The target was a bacterial protein annotated as a putative iron-only hydrogenase system regulator. Its site combined one face of a helix, neighbouring strands, and loops carrying several acidic side chains. The binder was an antibody Fv.

Target sequence: MNNRIGVVGIVIEDSQQVDKINDILHVHAGVIAGRMGIPHPNGRDVNVISIVVDGTTDDIGSLTGKLGVLNGVSVKSALSKKTY

Starting antibody: VH: EVQLVESGGGLVQPGGSLRLSCVASGFTFSSYSMNWVRQAPGKGLEWLSYIKDDGSIIYYADSVKGRFTISRDNAKNSMYLQMNSLRAEDTAVYYCVRRGYVKNGSRPIRTLDSWGQGTLVTVSS VL: DIVMTQSPLSLPVTPGEPASISCRSSQSLLFIDHNFLDWYLQKPGQSPQLLIYLASNRASGVPDRFSGSGSGTDFTLKISRVEAEDVGVYYCMQDLKPRTFGQGTRLEIK

Backbone model:
Amino acid sequence: MNNRIGVVGIVIEDSQQVDKINDILHVHAGVIAGRMGIPHPNGRDVNVISIVVDGTTDDIGSLTGKLGVLNGVSVKSALSKKTY
Amino acid sequence: EVQLVESGGGLVQPGGSLRLSCVASGFTFSSYSMNWVRQAPGKGLEWLSYIKDDGSIIYYADSVKGRFTISRDNAKNSMYLQMNSLRAEDTAVYYCVRRGYVKNGSRPIRTLDSWGQGTLVTVSS
Amino acid sequence: DIVMTQSPLSLPVTPGEPASISCRSSQSLLFIDHNFLDWYLQKPGQSPQLLIYLASNRASGVPDRFSGSGSGTDFTLKISRVEAEDVGVYYCMQDLKPRTFGQGTRLEIK
Repeated sequence: MNNRIGVVGIVIEDSQQVDKINDILHVHAGVIAGRMGIPHPNGRDVNVISIVVDGTTDDIGSLTGKLGVLNGVSVKSALSKKTY
Repeated sequence: EVQLVESGGGLVQPGGSLRLSCVASGFTFSSYSMNWVRQAPGKGLEWLSYIKDDGSIIYYADSVKGRFTISRDNAKNSMYLQMNSLRAEDTAVYYCVRRGYVKNGSRPIRTLDSWGQGTLVTVSS
Repeated sequence: DIVMTQSPLSLPVTPGEPASISCRSSQSLLFIDHNFLDWYLQKPGQSPQLLIYLASNRASGVPDRFSGSGSGTDFTLKISRVEAEDVGVYYCMQDLKPRTFGQGTRLEIK
């Protein structure tokens, strides 16, 4: 198995998605090495989450795919080129 | 100076309808999401509805969902609350509330920062 | 909707003495290291004003005798020394899913 290390950025404009986001993050806790949230960056009515991931491309893709289908939620990842 | 002026309150019979208006001034209305909050006589605050600055996201409290409709017209600096199927328990002062942010000197955070004076709605036979 | 429960609902206090108000939510307000819980004060004849945001941060201009604490479902607002200007109704509000106010705590000078 080849793991990649990276960052997943999550921008939340629809606060009704919070329960679903929490559930998805809980299910994928095994690939999440750390996380940070910034509510209302620069006073904007959004929440931004950054998570550090360590997992296979499939596992990380499953996480980002589930988040990305949520209305009012934007997701992007940046993964290491090197596998571990 | 931020100003929010509600109008359209009055006496209405149960089952009736009213349309509340809120006219905003002193800030760029189209850059702020807005809320309706009510307070029944002698009671606490109840949040009712939210509308995003561009109108693309709308929320309602369960107590009014399906009966009340929030809207905004950014060209007129105005927000509205259409209230249908009114009940005695809808009797309250209705506030127009801006979701603004904390000022300089702390990290900016969105909050209910500016409130109008309210307009009274009385639902009675 | 998330239910917010305050206690006490009525709080008579002697000037100069401390006061404490409890707020409990029906589900956790903790989301990615932040508790989405604000405190407001509605003084007599006035609109509500923000006191505390994200559970423990004082809003600009709020005296340091006000402090907020707690996490998850249990939160507390404390006033170290009550002054006459502190009279009014205190509300907690969850700001996680959209928002819900508690019932309010009426603080009165006795």

All structures and effects on binding described here came from computer prediction, and none was measured. Numbering runs sequentially along each chain and follows no antibody scheme.

At the start, the heavy chain faced the target's loops around Glu13 and Asp45, while the light chain covered the target's helix around Asp19 and its strands around Pro39. Each mutant was built on and compared with the baseline, meaning the best design up to that point.

## Heavy-chain Arg110Phe

Per the model, Arg110Phe weakened binding relative to the starting baseline. In CDR-H3, the arginine had lain against target His40, Gly43, Arg44 and Asp45, hydrogen bonding to the Gly43 backbone and, through its own backbone, to His40. Phenylalanine lost both bonds and the Arg44 contact. A nonpolar ring was probably a poor match for this polar loop.

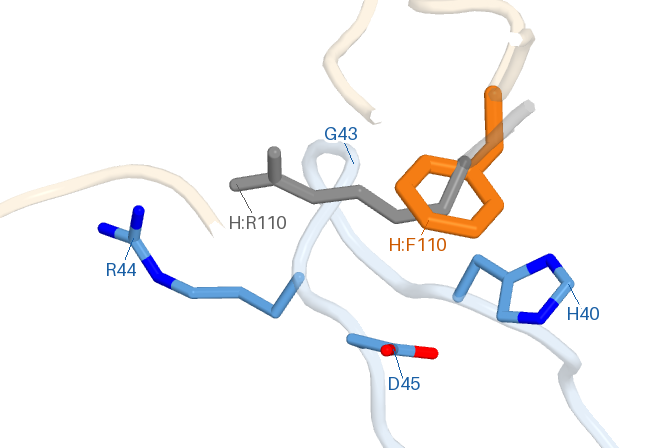
Heavy-chain Arg110Phe, with the old side chain in gray, the new one in orange, and target His40, Gly43, Arg44 and Asp45 in blue. The close-ups each come from a single predicted structure, whose polar contacts are dashed; only those that persist from model to model count as bonds in the text.

## Light-chain Phe36Tyr

The predicted outcome of Phe36Tyr was essentially unchanged affinity, so phenylalanine stayed. Both rings rested on target Pro39 and Asn47 from CDR-L1, and tyrosine added a hydrogen bond to Asn47. Such a bond may only repay the cost of stripping water from its partners.

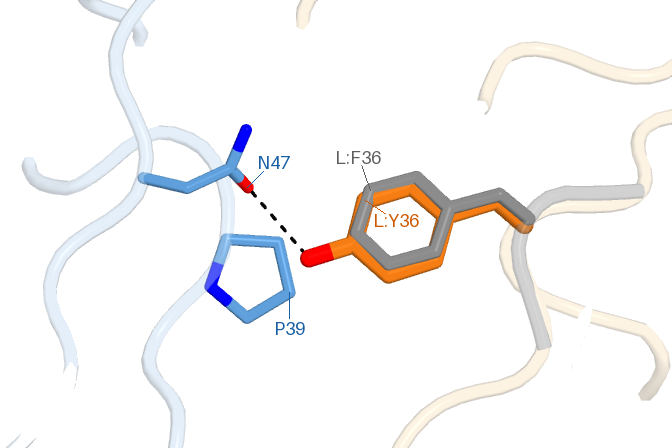
Light-chain Phe36Tyr beside target Pro39 and Asn47.

## Light-chain Lys97Asp

Computed affinity for Lys97Asp showed a steep decline from the baseline. This CDR-L3 lysine had formed a salt bridge with Asp19 on the target's helix. The mutant could not be placed reliably on the target, so its contacts were unknown, but repulsion between two carboxylates was a plausible cause.

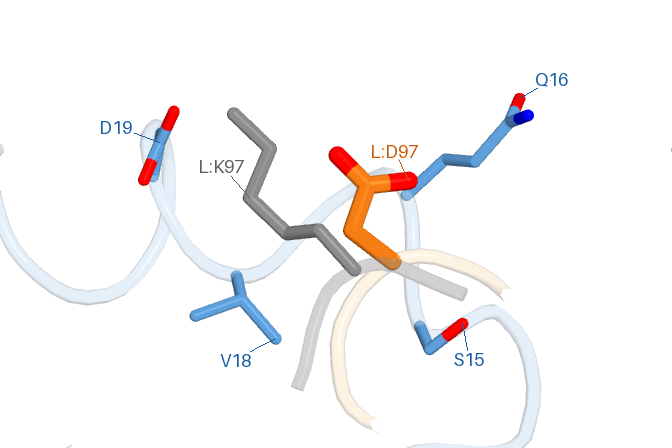
Light-chain Lys97Asp with target Ser15, Gln16, Val18 and Asp19.

## Heavy-chain Tyr59His

With Tyr59His, predicted binding went up, and this mutant became the baseline. The CDR-H2 tyrosine had hydrogen bonded to target Asp14 and Ser15 and leaned on Gln16. Histidine kept the Asp14 bond and the Gln16 contact but gave up Ser15, while heavy-chain Lys52 settled against its salt-bridge partner, target Glu13. The smaller ring may have fitted the start of the helix more comfortably, despite the lost bonding.

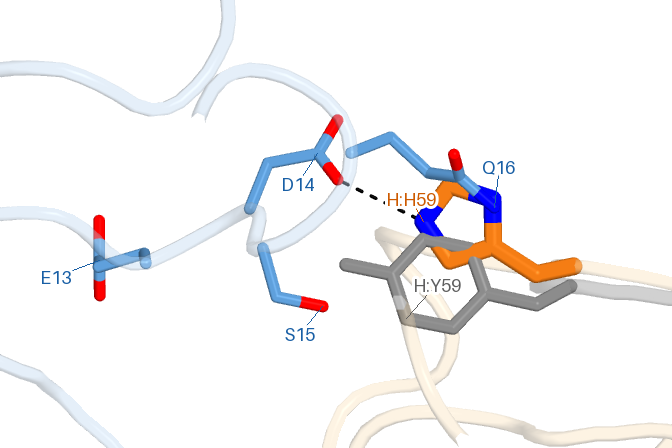
Heavy-chain Tyr59His with target Glu13, Asp14, Ser15 and Gln16.

## Heavy-chain Pro108Ile

Our model suggested that Pro108Ile hindered recognition of the target. Either residue touched target Asn42 and Gly43, but with isoleucine, heavy-chain Arg110 lost its backbone bond to target His40 and its packing against Asp45. Proline restricts the backbone and may have held CDR-H3 in a useful shape.

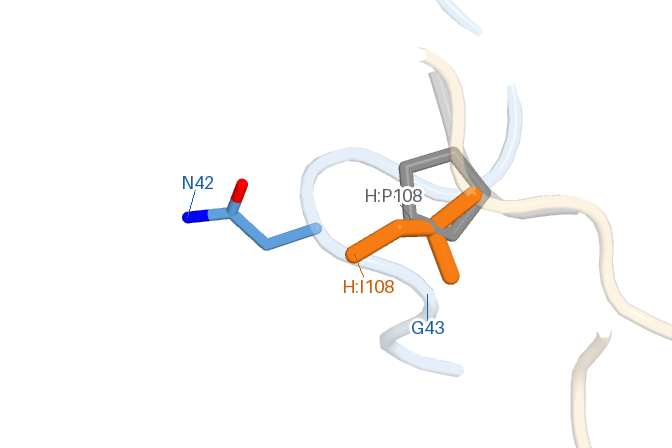
Heavy-chain Pro108Ile beside target Asn42 and Gly43.

## Light-chain His34Phe

Per the model, His34Phe moved binding neither up nor down, and the baseline stood. The CDR-L1 histidine had touched target Pro39 and hydrogen bonded to the Gly37 backbone. Phenylalanine kept only the proline contact, suggesting that the bond contributed little or that a more hydrophobic ring compensated.

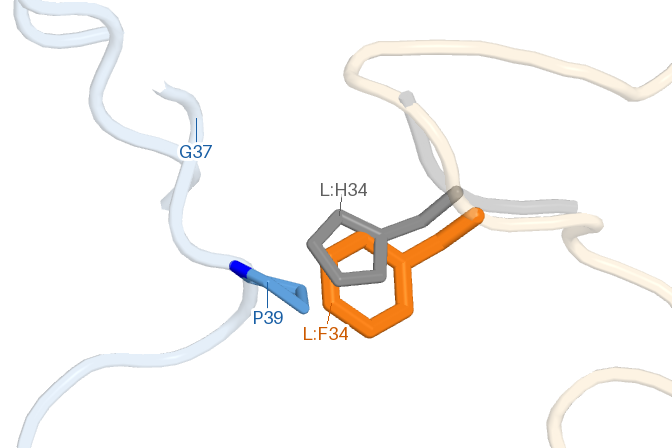
Light-chain His34Phe beside target Gly37 and Pro39.

## Light-chain Ile32Ala

For Ile32Ala, the predicted outcome was a loss of affinity. In the baseline, this CDR-L1 isoleucine covered target Gly37, Pro39, Asn47 and Ile49, whereas alanine reached only Gly37 and Ile49. New hydrogen bonds elsewhere, including one from light-chain Asp33 to the target's Gly37 backbone, apparently did not replace the lost packing.

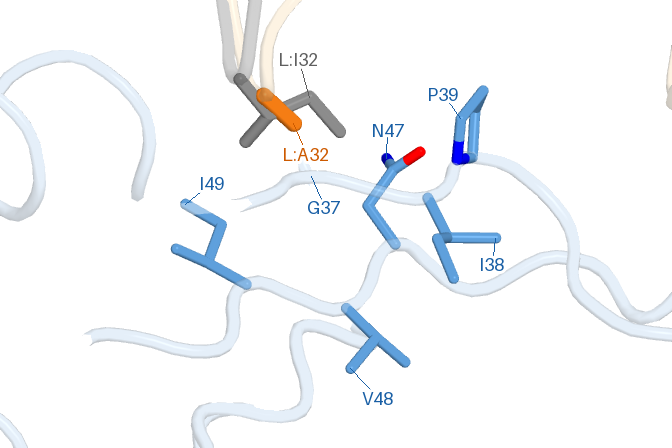
Light-chain Ile32Ala with target Gly37, Pro39, Asn47 and Ile49.

## Light-chain Ile32Leu

Modelled affinity for Ile32Leu declined from the baseline. Leucine reached the same target residues as isoleucine, but light-chain Phe36 lost touch with target Asn47. Since the two side chains are isomers, the position of the branch probably mattered to how the loop sat on the strands.

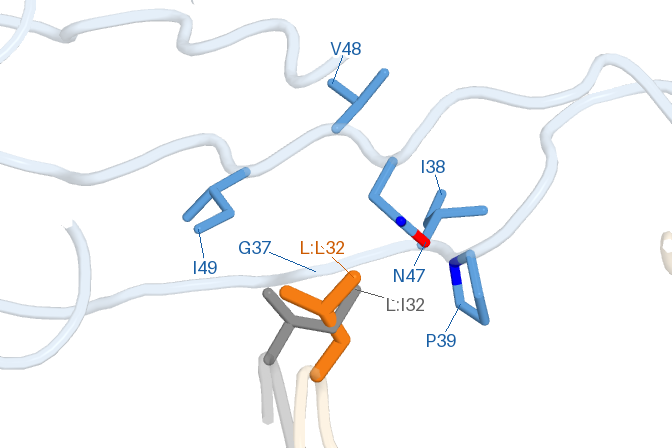
Light-chain Ile32Leu with target Gly37, Pro39, Asn47 and Ile49.

## Light-chain Phe36Leu

With Phe36Leu, predicted binding went down. Leucine held on to target Pro39 but not Asn47. Light-chain Phe31 also traded target Val18 and Asn22 for Gly37 and Pro39, and light-chain Ile32 lost Pro39. Given that tyrosine was tolerated, an aromatic ring here seemed both to span the strands and to support its CDR-L1 neighbours.

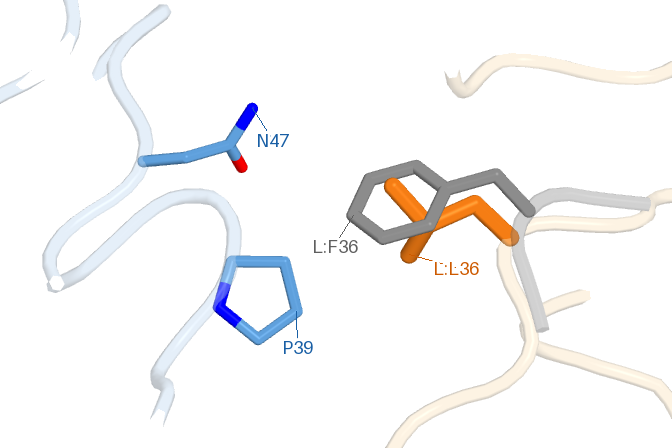
Light-chain Phe36Leu beside target Pro39 and Asn47.

## Heavy-chain Ser33Gly with light-chain Pro98Gly

Our model suggested that Ser33Gly and Pro98Gly together left recognition about the same, and neither was kept. In CDR-H1, glycine removed the serine's hydrogen bond to target Asp45. In CDR-L3, proline had rested on target Gln16, while glycine only grazed Ser15 and Gln16. Those contacts may have been dispensable, or the two mutations may have offset each other.

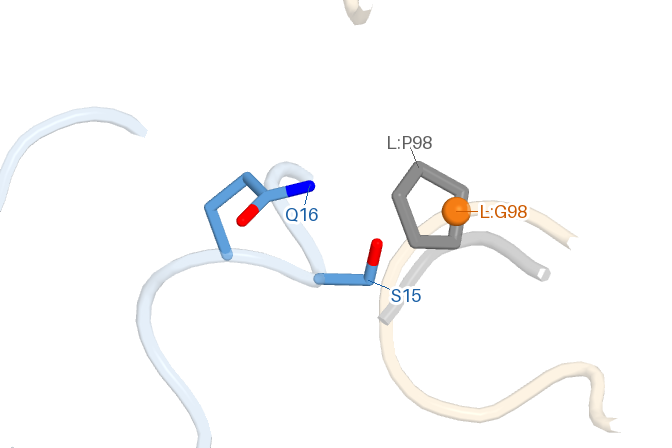
Light-chain Pro98Gly beside target Ser15 and Gln16.

## Heavy-chain Arg107Trp with light-chain Ile32His

Per the model, binding moved downward after Arg107Trp and Ile32His. The CDR-H3 arginine had hardly reached the target, whereas tryptophan lay against target Ile38 and Pro41 and bonded to the Pro39 backbone. The histidine hydrogen bonded to target Asn22 and Arg35 and kept Ile49, but abandoned Gly37, Pro39 and Asn47. Lost strand packing would agree with the other substitutions of light-chain Ile32, although neither mutation was tested alone.

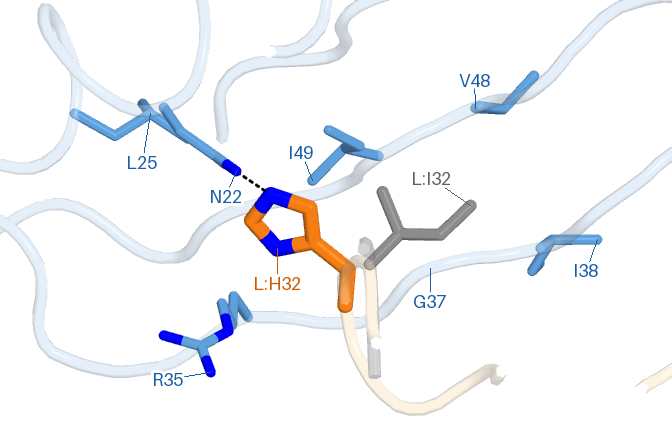
Light-chain Ile32His with target Asn22, Arg35, Gly37 and Ile49.

## Light-chain Leu54Pro

The prediction for Leu54Pro was a loss of affinity. The CDR-L2 leucine had only brushed target Pro39, and proline made no lasting contact. Among other shifts, light-chain Phe36 lost target Pro39 and heavy-chain Arg110 lost target Gly43. The cost was probably indirect, with proline disturbing the surrounding loops.

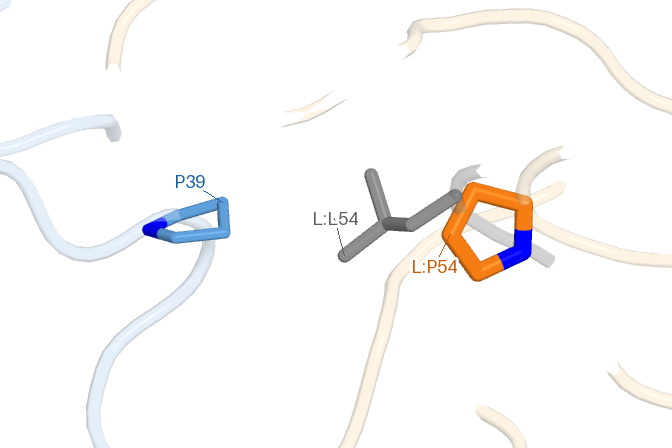
Light-chain Leu54Pro near target Pro39.

## Light-chain His34Phe with light-chain Ala59Val

Computed affinity for His34Phe with Ala59Val improved over the baseline, and both were carried forward alongside heavy-chain Tyr59His. Phenylalanine again kept target Pro39 and lost the Gly37 bond. Neither alanine nor valine in CDR-L2 made steady contact with the target, and heavy-chain Arg110 lost its backbone bond to target His40 and its contact with Gly43. These contacts did not explain the gain. Because His34Phe alone had been neutral, valine seemed to contribute indirectly, by itself or in combination with it.

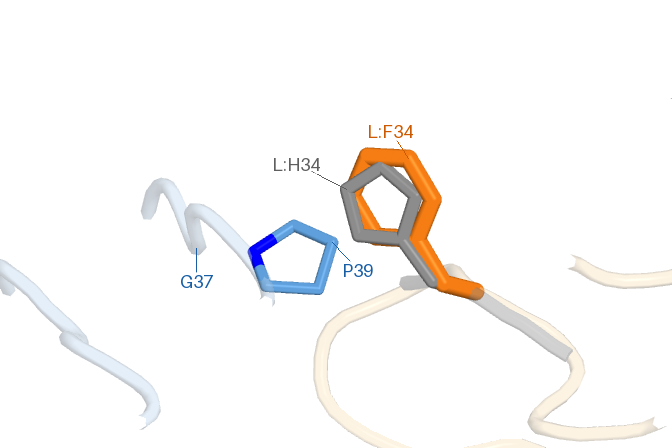
Light-chain His34Phe with target Gly37 and Pro39.

## Heavy-chain Arg110Phe with light-chain Ile32Asn

With Arg110Phe and Ile32Asn, predicted binding fell sharply. The arginine by now touched only target His40, while phenylalanine also reached Gly43, Arg44 and Asp45 and made a backbone bond to His40. However, heavy-chain Pro108 came away from target Asn42 and Gly43. Asparagine bonded to target Arg35 but lost isoleucine's contacts with Pro39 and Asn47. Both positions had been sensitive earlier, so both mutations may have contributed.

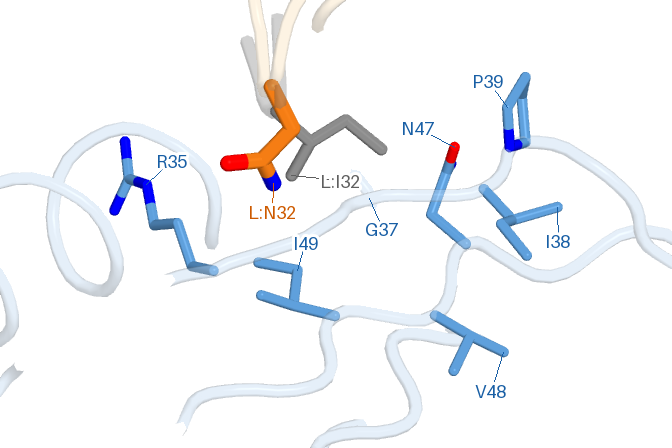
Light-chain Ile32Asn with target Arg35, Gly37, Pro39, Asn47 and Ile49.

## Light-chain Pro98Ser

Our model suggested that Pro98Ser enhanced recognition, and the mutation was kept. In this baseline the proline only skimmed target Ser15 and Gln16. Serine hydrogen bonded to Gln16 and, through its backbone, to Ser15. Heavy-chain Arg99 also exchanged a bond to target His40 for bonds to the Gly43 and Arg44 backbone. Serine offers a hydroxyl and a backbone NH, both absent in proline. Glycine, tried only in a pair, had formed neither bond, so removing proline was probably not the whole explanation.

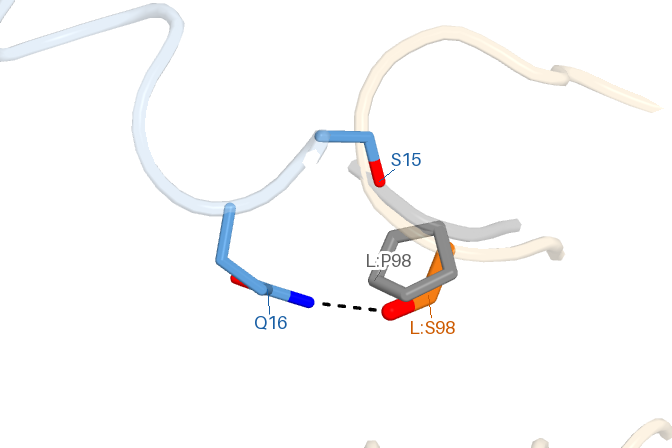
Light-chain Pro98Ser beside target Ser15 and Gln16.

## The resulting design and its lessons

The best design combined heavy-chain Tyr59His with light-chain His34Phe, Ala59Val and Pro98Ser. It was predicted to bind far better than the starting antibody, with a confidently modelled interface.

Final antibody: VH: EVQLVESGGGLVQPGGSLRLSCVASGFTFSSYSMNWVRQAPGKGLEWLSYIKDDGSIIHYADSVKGRFTISRDNAKNSMYLQMNSLRAEDTAVYYCVRRGYVKNGSRPIRTLDSWGQGTLVTVSS VL: DIVMTQSPLSLPVTPGEPASISCRSSQSLLFIDFNFLDWYLQKPGQSPQLLIYLASNRVSGVPDRFSGSGSGTDFTLKISRVEAEDVGVYYCMQDLKSRTFGQGTRLEIK

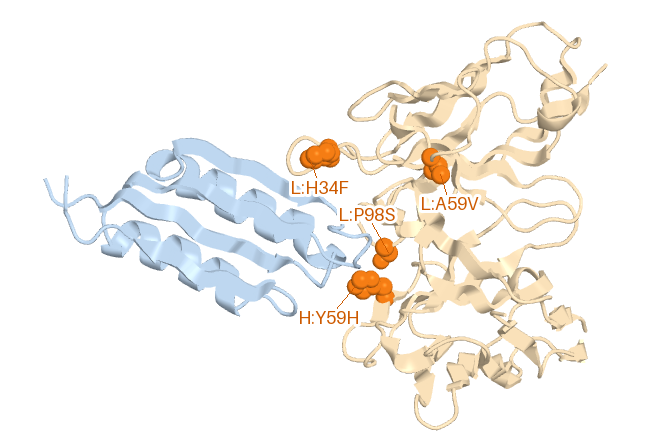
The final complex, with the target in pale blue, the antibody in pale orange, and side chains that differ from the start as orange spheres.

On the target's strands around Pro39 and Ile49, the predictions favored well-shaped hydrophobic packing: isoleucine at light-chain 32 and an aromatic ring at light-chain 36. Phenylalanine at light-chain 34 was favored when paired with valine at light-chain 59. Along the helix, they favored light-chain Lys97 opposite target Asp19, with compact hydrogen-bonding residues, heavy-chain His59 and light-chain Ser98, near target Asp14 to Gln16.

At the target loop from His40 to Asp45, the predictions favored keeping heavy-chain Pro108 and Arg110. Salt bridges from heavy-chain Arg99 to target Asp45 and from heavy-chain Lys52 to target Glu13 were present at both start and finish, though never tested by mutation.

The changes to avoid were an acid facing target Asp19, smaller, polar or differently branched residues at light-chain 32, loss of the ring at light-chain 36, and proline at light-chain 54. New hydrogen bonds did not rescue predicted affinity in the mutants that gave up light-chain Ile32's packing on the strands.